# Nanobody variants against a Micrococcales cupin domain-containing protein

Target sequence: MNIEPVLPTTKNPPERFAGDVWLDPIAMPHEEGQTMVVATVRFAPGARTAWHSHEYGQYLRVTQGIGRFGTRDGKIIEVHPGQTLYTPPGEEHWHAAAPGCFMEHIAMLQNGEDPSTLQRARHPRLRPRREGHGSP

Starting nanobody, numbered sequentially: QVQLQESGGGLVQAGGSLRLSCAVSGITVEDGFIYWYRQAPGKQRELVAIIIAEDYTKYADSAKGRFTISRDNTKNTVYLQMDNLKPEDTAVYYCNAFNVMFSYWGQGTQVTVSS

Predicted starting complex, target first:
């Protein structure tokens, strides 16, 4: 057994995120047959992901701040520190910090997504972020 | 926009060499988690090699001693040098840049090793 190397914090590209989001890797596949992926994801106030899904689903545990998570049917769930959200395989969703809040969650998933599926993800259409400047 | 473009595949005789390239735009390979995978027809995709920050590298048992992963940060490109190629190395080779929430893949490059 070894202490793993220190992995750098990365900032996500703007095509998949609005605002500032940072990732701190915890576990990544590095042996044959491994698929486990774990990271801390940190959202600045007003930050959000694009719409996306995961072929094998995803667990999201909020550790600090207040999270908002939405699905295509317009449902929005507010999640607080110590709570875990499960997103089933194929369910499109987005992650965001609640209005006026930062948010941090751990993401836990499996790597193994089909390349064509991941390339079709879009920016999130958050209520009220998506419609914030569209009101007359 | 994050894009990965593999190149350098082709037909080669057993014992030969190929160098694959993965040109990356939209993210930086210097800080990235870059993987080479391959998939032969009818088989599951398998890991070949990994390069991550500070040049941490790992190889599948089938690649050890024959393949070398490297990067050129000035060109934002990752390479897979494949030496002493065998027919069982025949596959489509994919590069994968991974940021925990999103996995980015190229379209693949075909490598065919004839006996």
């Amino acid at each position: 057994m070894n202490i793993e190397p220190v992995l750098p914090t990365t900032k996500n590209p703007p095509e998949r995120f609005a605002g500032d989001v940072w990732l701190d890797p915890i576990a990544m596949p590095h042996e044959e047959g491994q698929t486990m992926v774990v990271a801390t994801v940190r959202f600045a106030p007003g930050a959000r992901t694009a719409w996306h899904s995961h072929e094998y689903g995803q667990y999201l545990r909020v550790t600090q701040g207040i999270g908002r998570f939405g699905t295509r049917d317009g449902k929005i769930i507010e999640v607080h520190p110590g709570q875990t959200l499960y997103t089933p395989p194929g369910e499109e969703h987005w992650h965001a910090a609640a209005p006026g809040c930062f948010m941090e969650h751990i993401a836990m998933l499996q790597n193994g997504e089909d390349p064509s599926t991941l390339q079709r993800a879009r920016h999130p259409r958050l209520r009220p972020r998506r419609e914030g400047h569209g009101s007359p | 926009q994050v894009q990965l473009q593999e190149s350098g595949g082709g037909l080669v005789q057993a014992g030969g060499s190929l160098r694959l390239s993965c040109a990356v735009s939209g993210i930086t390979v210097e800080d990235g988690f870059i993987y080479w995978y391959r998939q032969a027809p009818g088989k599951q995709r398998e890991l070949v090699a990994i390069i991550i920050a500070e040049d941490y590298t790992k190889y599948a048992d089938s690649a050890k001693g024959r393949f070398t992963i490297s990067r050129d940060n000035t060109k934002n490109t990752v390479y897979l040098q494949m030496d002493n190629l065998k027919p069982e190395d025949t596959a489509v080779y994919y590069c994968n840049a991974f940021n925990v929430m999103f996995s980015y893949w190229g379209q693949g490059t075909q490598v065919t090793v004839s006996s």

All structures and outcomes here were computed, and none was confirmed by experiment.

## M to F at position 101, F to W at 102, S to P at 103

This CDR3 variant outperformed the starting nanobody in silico and became the parent sequence. The pose shifted, and position 101 traded target F17, T49 and H95 for a hydrophobic strand surface (L23, V37, A39, A107, L109), keeping V41. W102 lay against target P13, R16, F17 and L23, and P103 against target P115. Better nonpolar packing probably helped, though no single change can be credited.

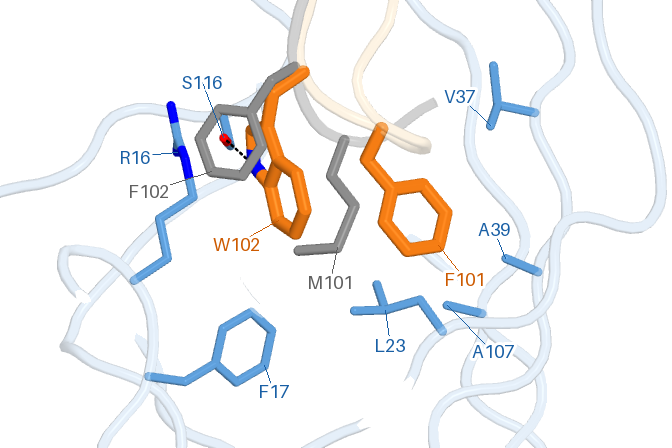
Changes to F101 and W102 near target F17, L23 and V37, with the old binder overlaid on the new pose (old side chains gray, new orange, target blue). These views use one predicted model apiece and draw its polar contacts as dashes; the text counts only contacts that most of the models share.

## D to P at position 31, F to L at 33, F to S at 101

Predicted binding was far weaker than the parent's, and no reliable pose emerged. Serine could hardly cover the hydrophobic surface under binder F101. The CDR1 changes may also have hurt, since F33 had touched target L7, M28 and H30.

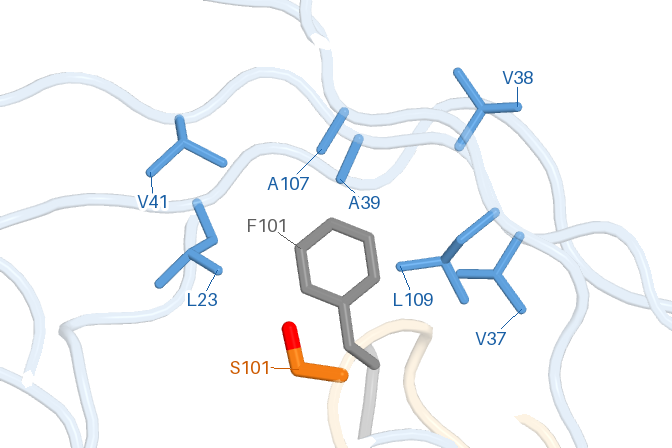
F to S at position 101, overlaid on the parent's pose near target L23, V37 and L109.

## Y to W at position 35, F to Y at 101

The variant underperformed in silico. In CDR1, W35 kept the hydrogen bond to the target's P29 backbone. As the pose shifted, Y101 left most of the hydrophobic surface and hydrogen-bonded to target H95 and H105, suggesting that its hydroxyl preferred polar surroundings.

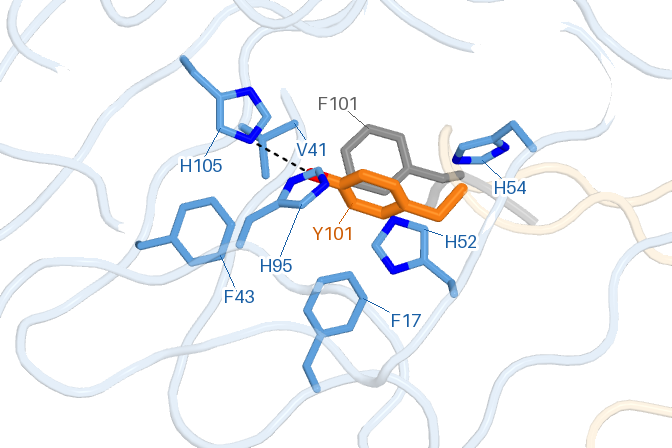
F to Y at position 101 near target H54, H95 and H105, with the old binder overlaid on the new pose.

## I to L at position 52, Y to N at 56, F to W at 101

Weaker binding was predicted. In CDR2, L52 gained contact with target H30 while N56 lost it. The pose shifted, and W101 kept target L23 and V41 but gave up V37, A39, A107 and L109, perhaps because the larger ring fitted poorly there.

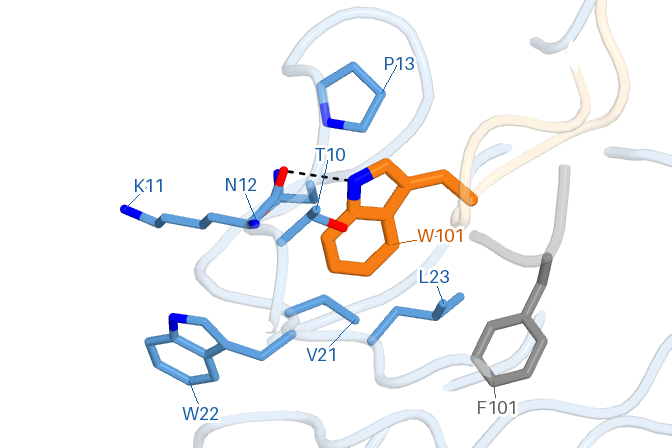
F to W at position 101 near target V21 and L23, with the old binder overlaid on the new pose.

## N to E at position 99, W to Y at 102

This CDR3 pair underperformed badly in silico, yielding no trustworthy pose. Binder N99 had only grazed the target, whereas W102 had covered target P13, R16, F17 and L23. The smaller ring may have cost packing in this parent, but the cause was unresolved.

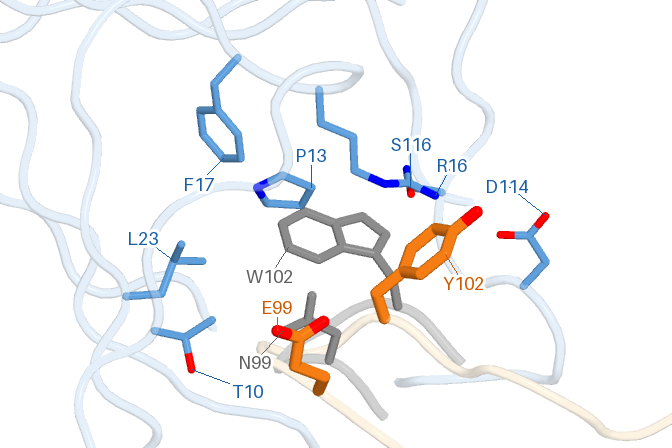
Changes to E99 and Y102, overlaid on the parent's pose near target P13, R16 and F17.

## Y to F at position 35, E to K at 54, W to N at 102

Predicted binding weakened, and the nanobody adopted a different pose. F35 lacked the hydroxyl for bonding to target P29, and CDR2 position 54 stayed off the interface. N102 replaced broad aromatic packing with a hydrogen bond to the target's S53 backbone, probably a poor exchange.

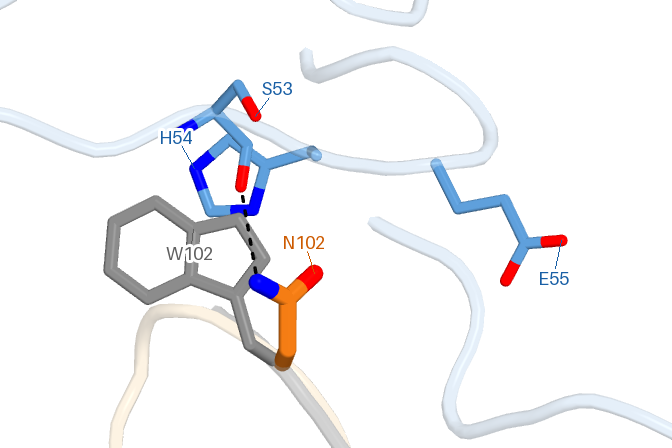
W to N at position 102 near target S53 and H54, with the old binder overlaid on the new pose.

## Y to V at position 35, F to S at 101, P to R at 103

Modelled binding was much weaker, with no dependable placement. The changes removed the groups that had met target P29, the hydrophobic strands and P115. Both S101 variants fared this way, which cast suspicion on serine without isolating it.

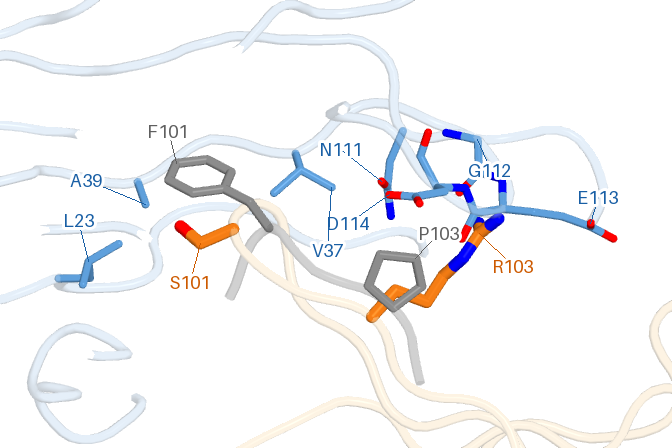
Changes to S101 and R103, overlaid on the parent's pose near target V37, N111 and D114.

## E to V at position 54, Y to W at 104

The variant underperformed the parent sequence in silico. V54 made no lasting contact. In CDR3, Y104 had brushed target E15, whereas W104 rested on target R16. The pose shifted, breaking hydrogen bonds from binder Y35 and L47, which may have outweighed that gain.

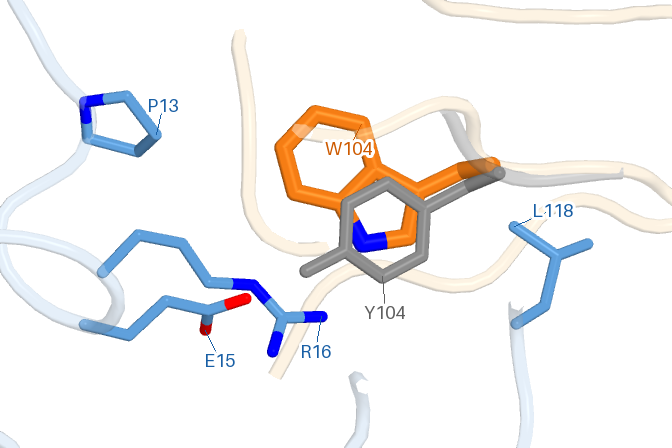
Y to W at position 104 near target E15 and R16, with the old binder overlaid on the new pose.

## I to Q at position 52, A to L at 53

These CDR2 changes gave weaker predicted binding. Q52 added hydrogen bonds to target H30, and position 53 moved from target P5 to L7. However, binder Y56 and K58 stopped packing against H30, so the new bonds may have displaced useful contacts.

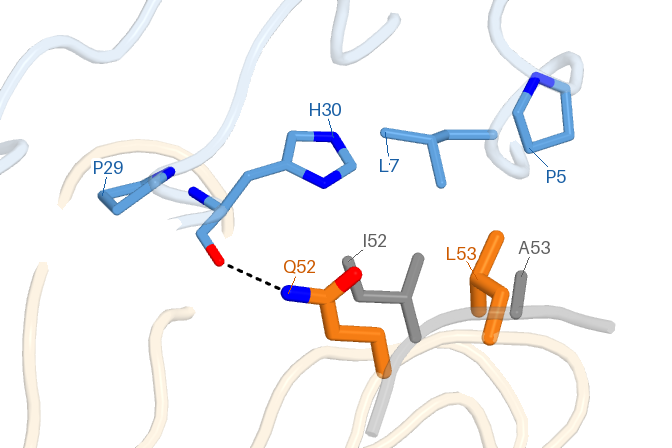
Changes to Q52 and L53 near target P5, L7 and H30.

## A to T at position 53, F to K at 98

In silico, this variant outperformed the parent sequence and replaced it. T53 stayed against target P5. In CDR3, F98 had touched target M28 and N111, while K98 lay along M28 and P29, presumably through its hydrocarbon stem. These modest differences did not clearly explain the gain.

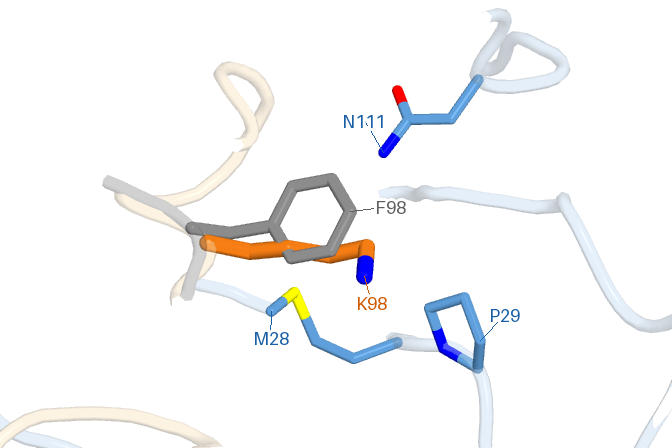
F to K at position 98 near target M28, P29 and N111.

## Y to L at position 56, N to D at 99, W to F at 102

Predicted binding fell sharply. D99 formed a salt bridge with target R16, but L56 lost target N2, P5 and H30, and F102 lost target P13, F17 and L23. One charge pair apparently could not offset reduced packing in both CDR2 and CDR3.

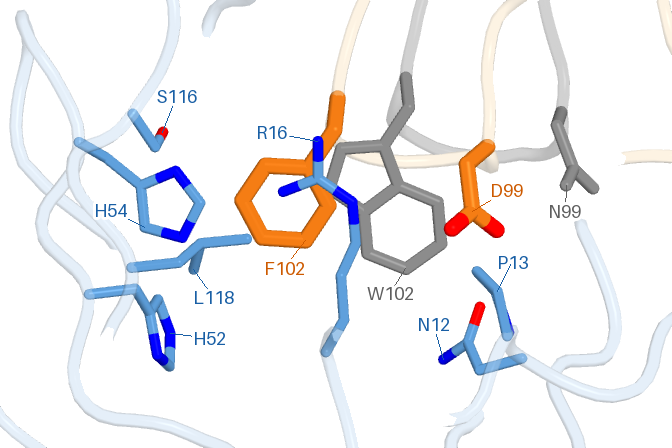
Changes to D99 and F102 near target P13, R16 and H54.

## D to T at position 31, I to L at 52

Stronger binding was predicted, and both changes were carried forward. T31 still touched target P8, while L52 sat more loosely than isoleucine had against target H30. Binder F33 gained target P8 and P25, but other contacts disappeared, leaving the reason uncertain.

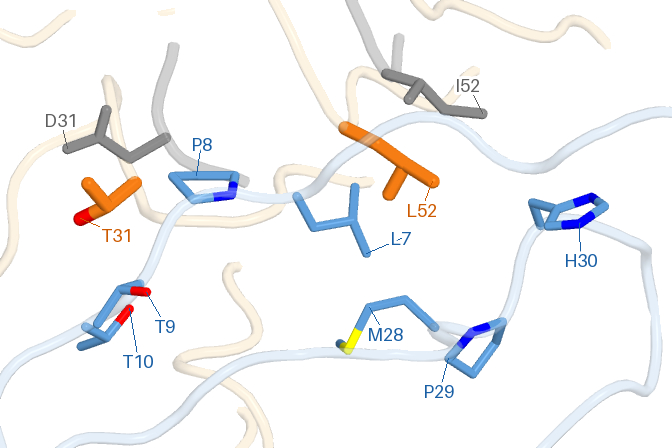
Changes to T31 and L52 near target P8, M28 and H30.

## Y to F at position 56, N to E at 99, W to Y at 102

Predicted binding was essentially unchanged, so the parent sequence stayed. F56 added target H30 to its P5 contact, and E99 reached target P13. Y102 kept target R16 but lost P13, F17 and L23, so gains and losses may have cancelled. The damage seen earlier with E99 and Y102 evidently depended on the surrounding sequence.

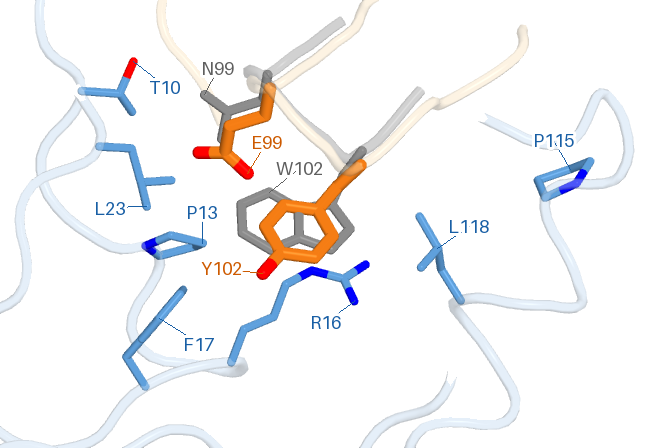
Changes to E99 and Y102 near target P13, R16 and L118.

## I to L at position 34, Y to F at 56, N to E at 99

This variant outperformed in silico and became the parent sequence. L34 in CDR1 stayed off the target, and F56 again bridged target P5 and H30. With W102 retained, E99 both touched target P13 and formed a salt bridge with R16. Framework R45 also paired with target E113. Charge pairing alongside preserved packing plausibly helped, although an indirect effect of L34 remained possible.

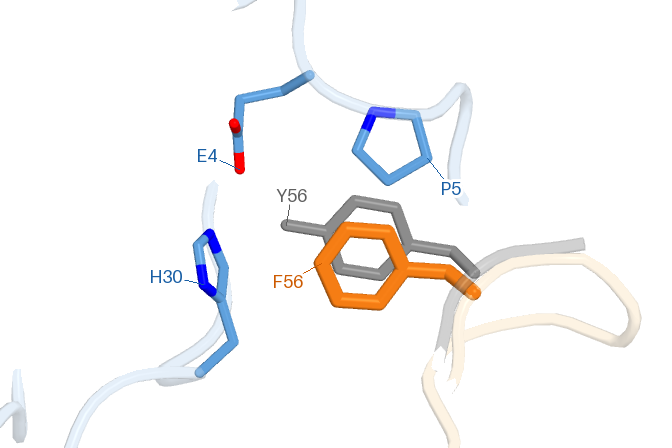
Y to F at position 56 near target P5 and H30.

## F to L at position 33, K to R at 58, K to R at 98

Modelled binding was weaker. L33 kept target M28 but lost L7, P8 and P25. In CDR2, R58 lost lysine's hydrogen bonds to target H30 and salt bridge with E31, while R98 only skimmed the target. Preserving charge apparently did not preserve fit.

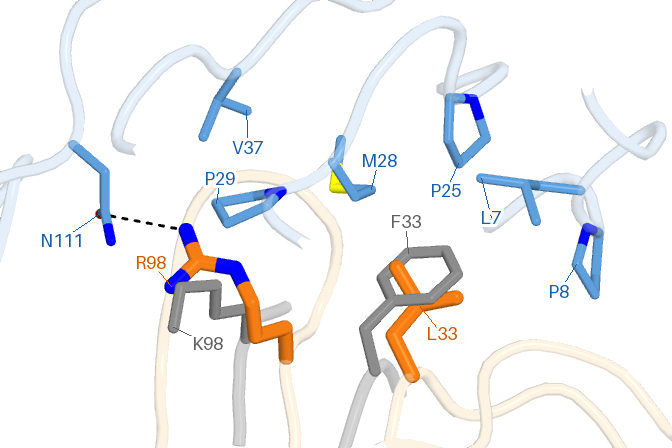
Changes to L33 and R98 near target P8, P25 and M28.

## T to L at position 53, F to L at 101

The variant underperformed by a wide margin in silico. L53 pressed more closely on target L7 and P8. L101 touched target L23 and A107 but lost V37, A39, V41, L109 and a backbone hydrogen bond to N111. Leucine probably filled this site poorly, though L53 had also appeared in an earlier weaker variant.

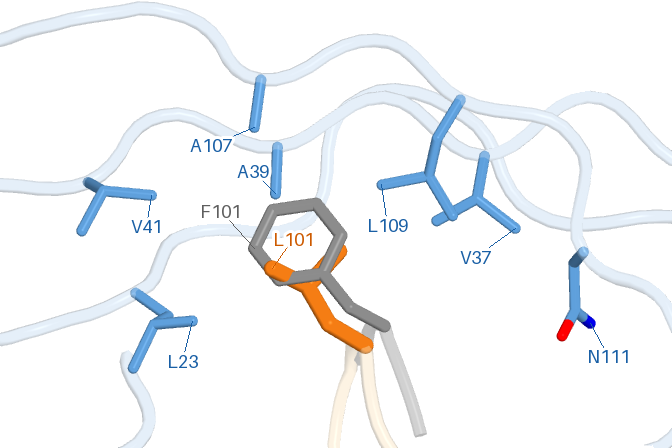
F to L at position 101 near target V37, A107 and L109.

## Final design

The best design was the variant that introduced L34, F56 and E99. It far outperformed the starting nanobody in silico, with a confidently predicted interface.

Final sequence: QVQLQESGGGLVQAGGSLRLSCAVSGITVETGFLYWYRQAPGKQRELVAIILTEDFTKYADSAKGRFTISRDNTKNTVYLQMDNLKPEDTAVYYCNAKEVFWPYWGQGTQVTVSS

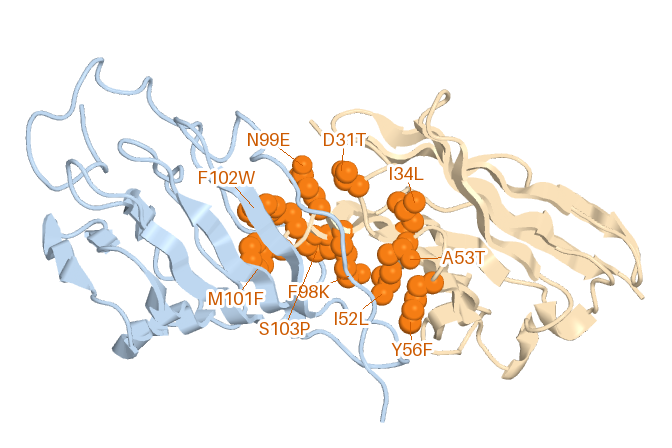
The final complex, with the target pale blue, the binder pale orange and changed side chains as orange spheres.

## What the predictions favor

The predictions favor a hydrophobic CDR3 core: binder F101 on target V37, A39, V41, A107 and L109, W102 across target P13, R16, F17 and L23, and P103 against target P115.

Around that core, they favor aromatic rings at binder position 33 (on target L7, P8, P25 and M28) and position 56 (on target P5 and H30), with K98 along target M28 and P29. The favored polar pairs were binder Y35 with the target's P29 backbone, K58 with target H30 and E31, R45 with target E113, and E99 with target R16.

They disfavor S, L, Y or W at binder position 101, smaller residues at 102, nonaromatic residues at 33 or 56, and polar contacts gained at the expense of packing. Every variant combined several changes, so these single-position preferences remain inferences.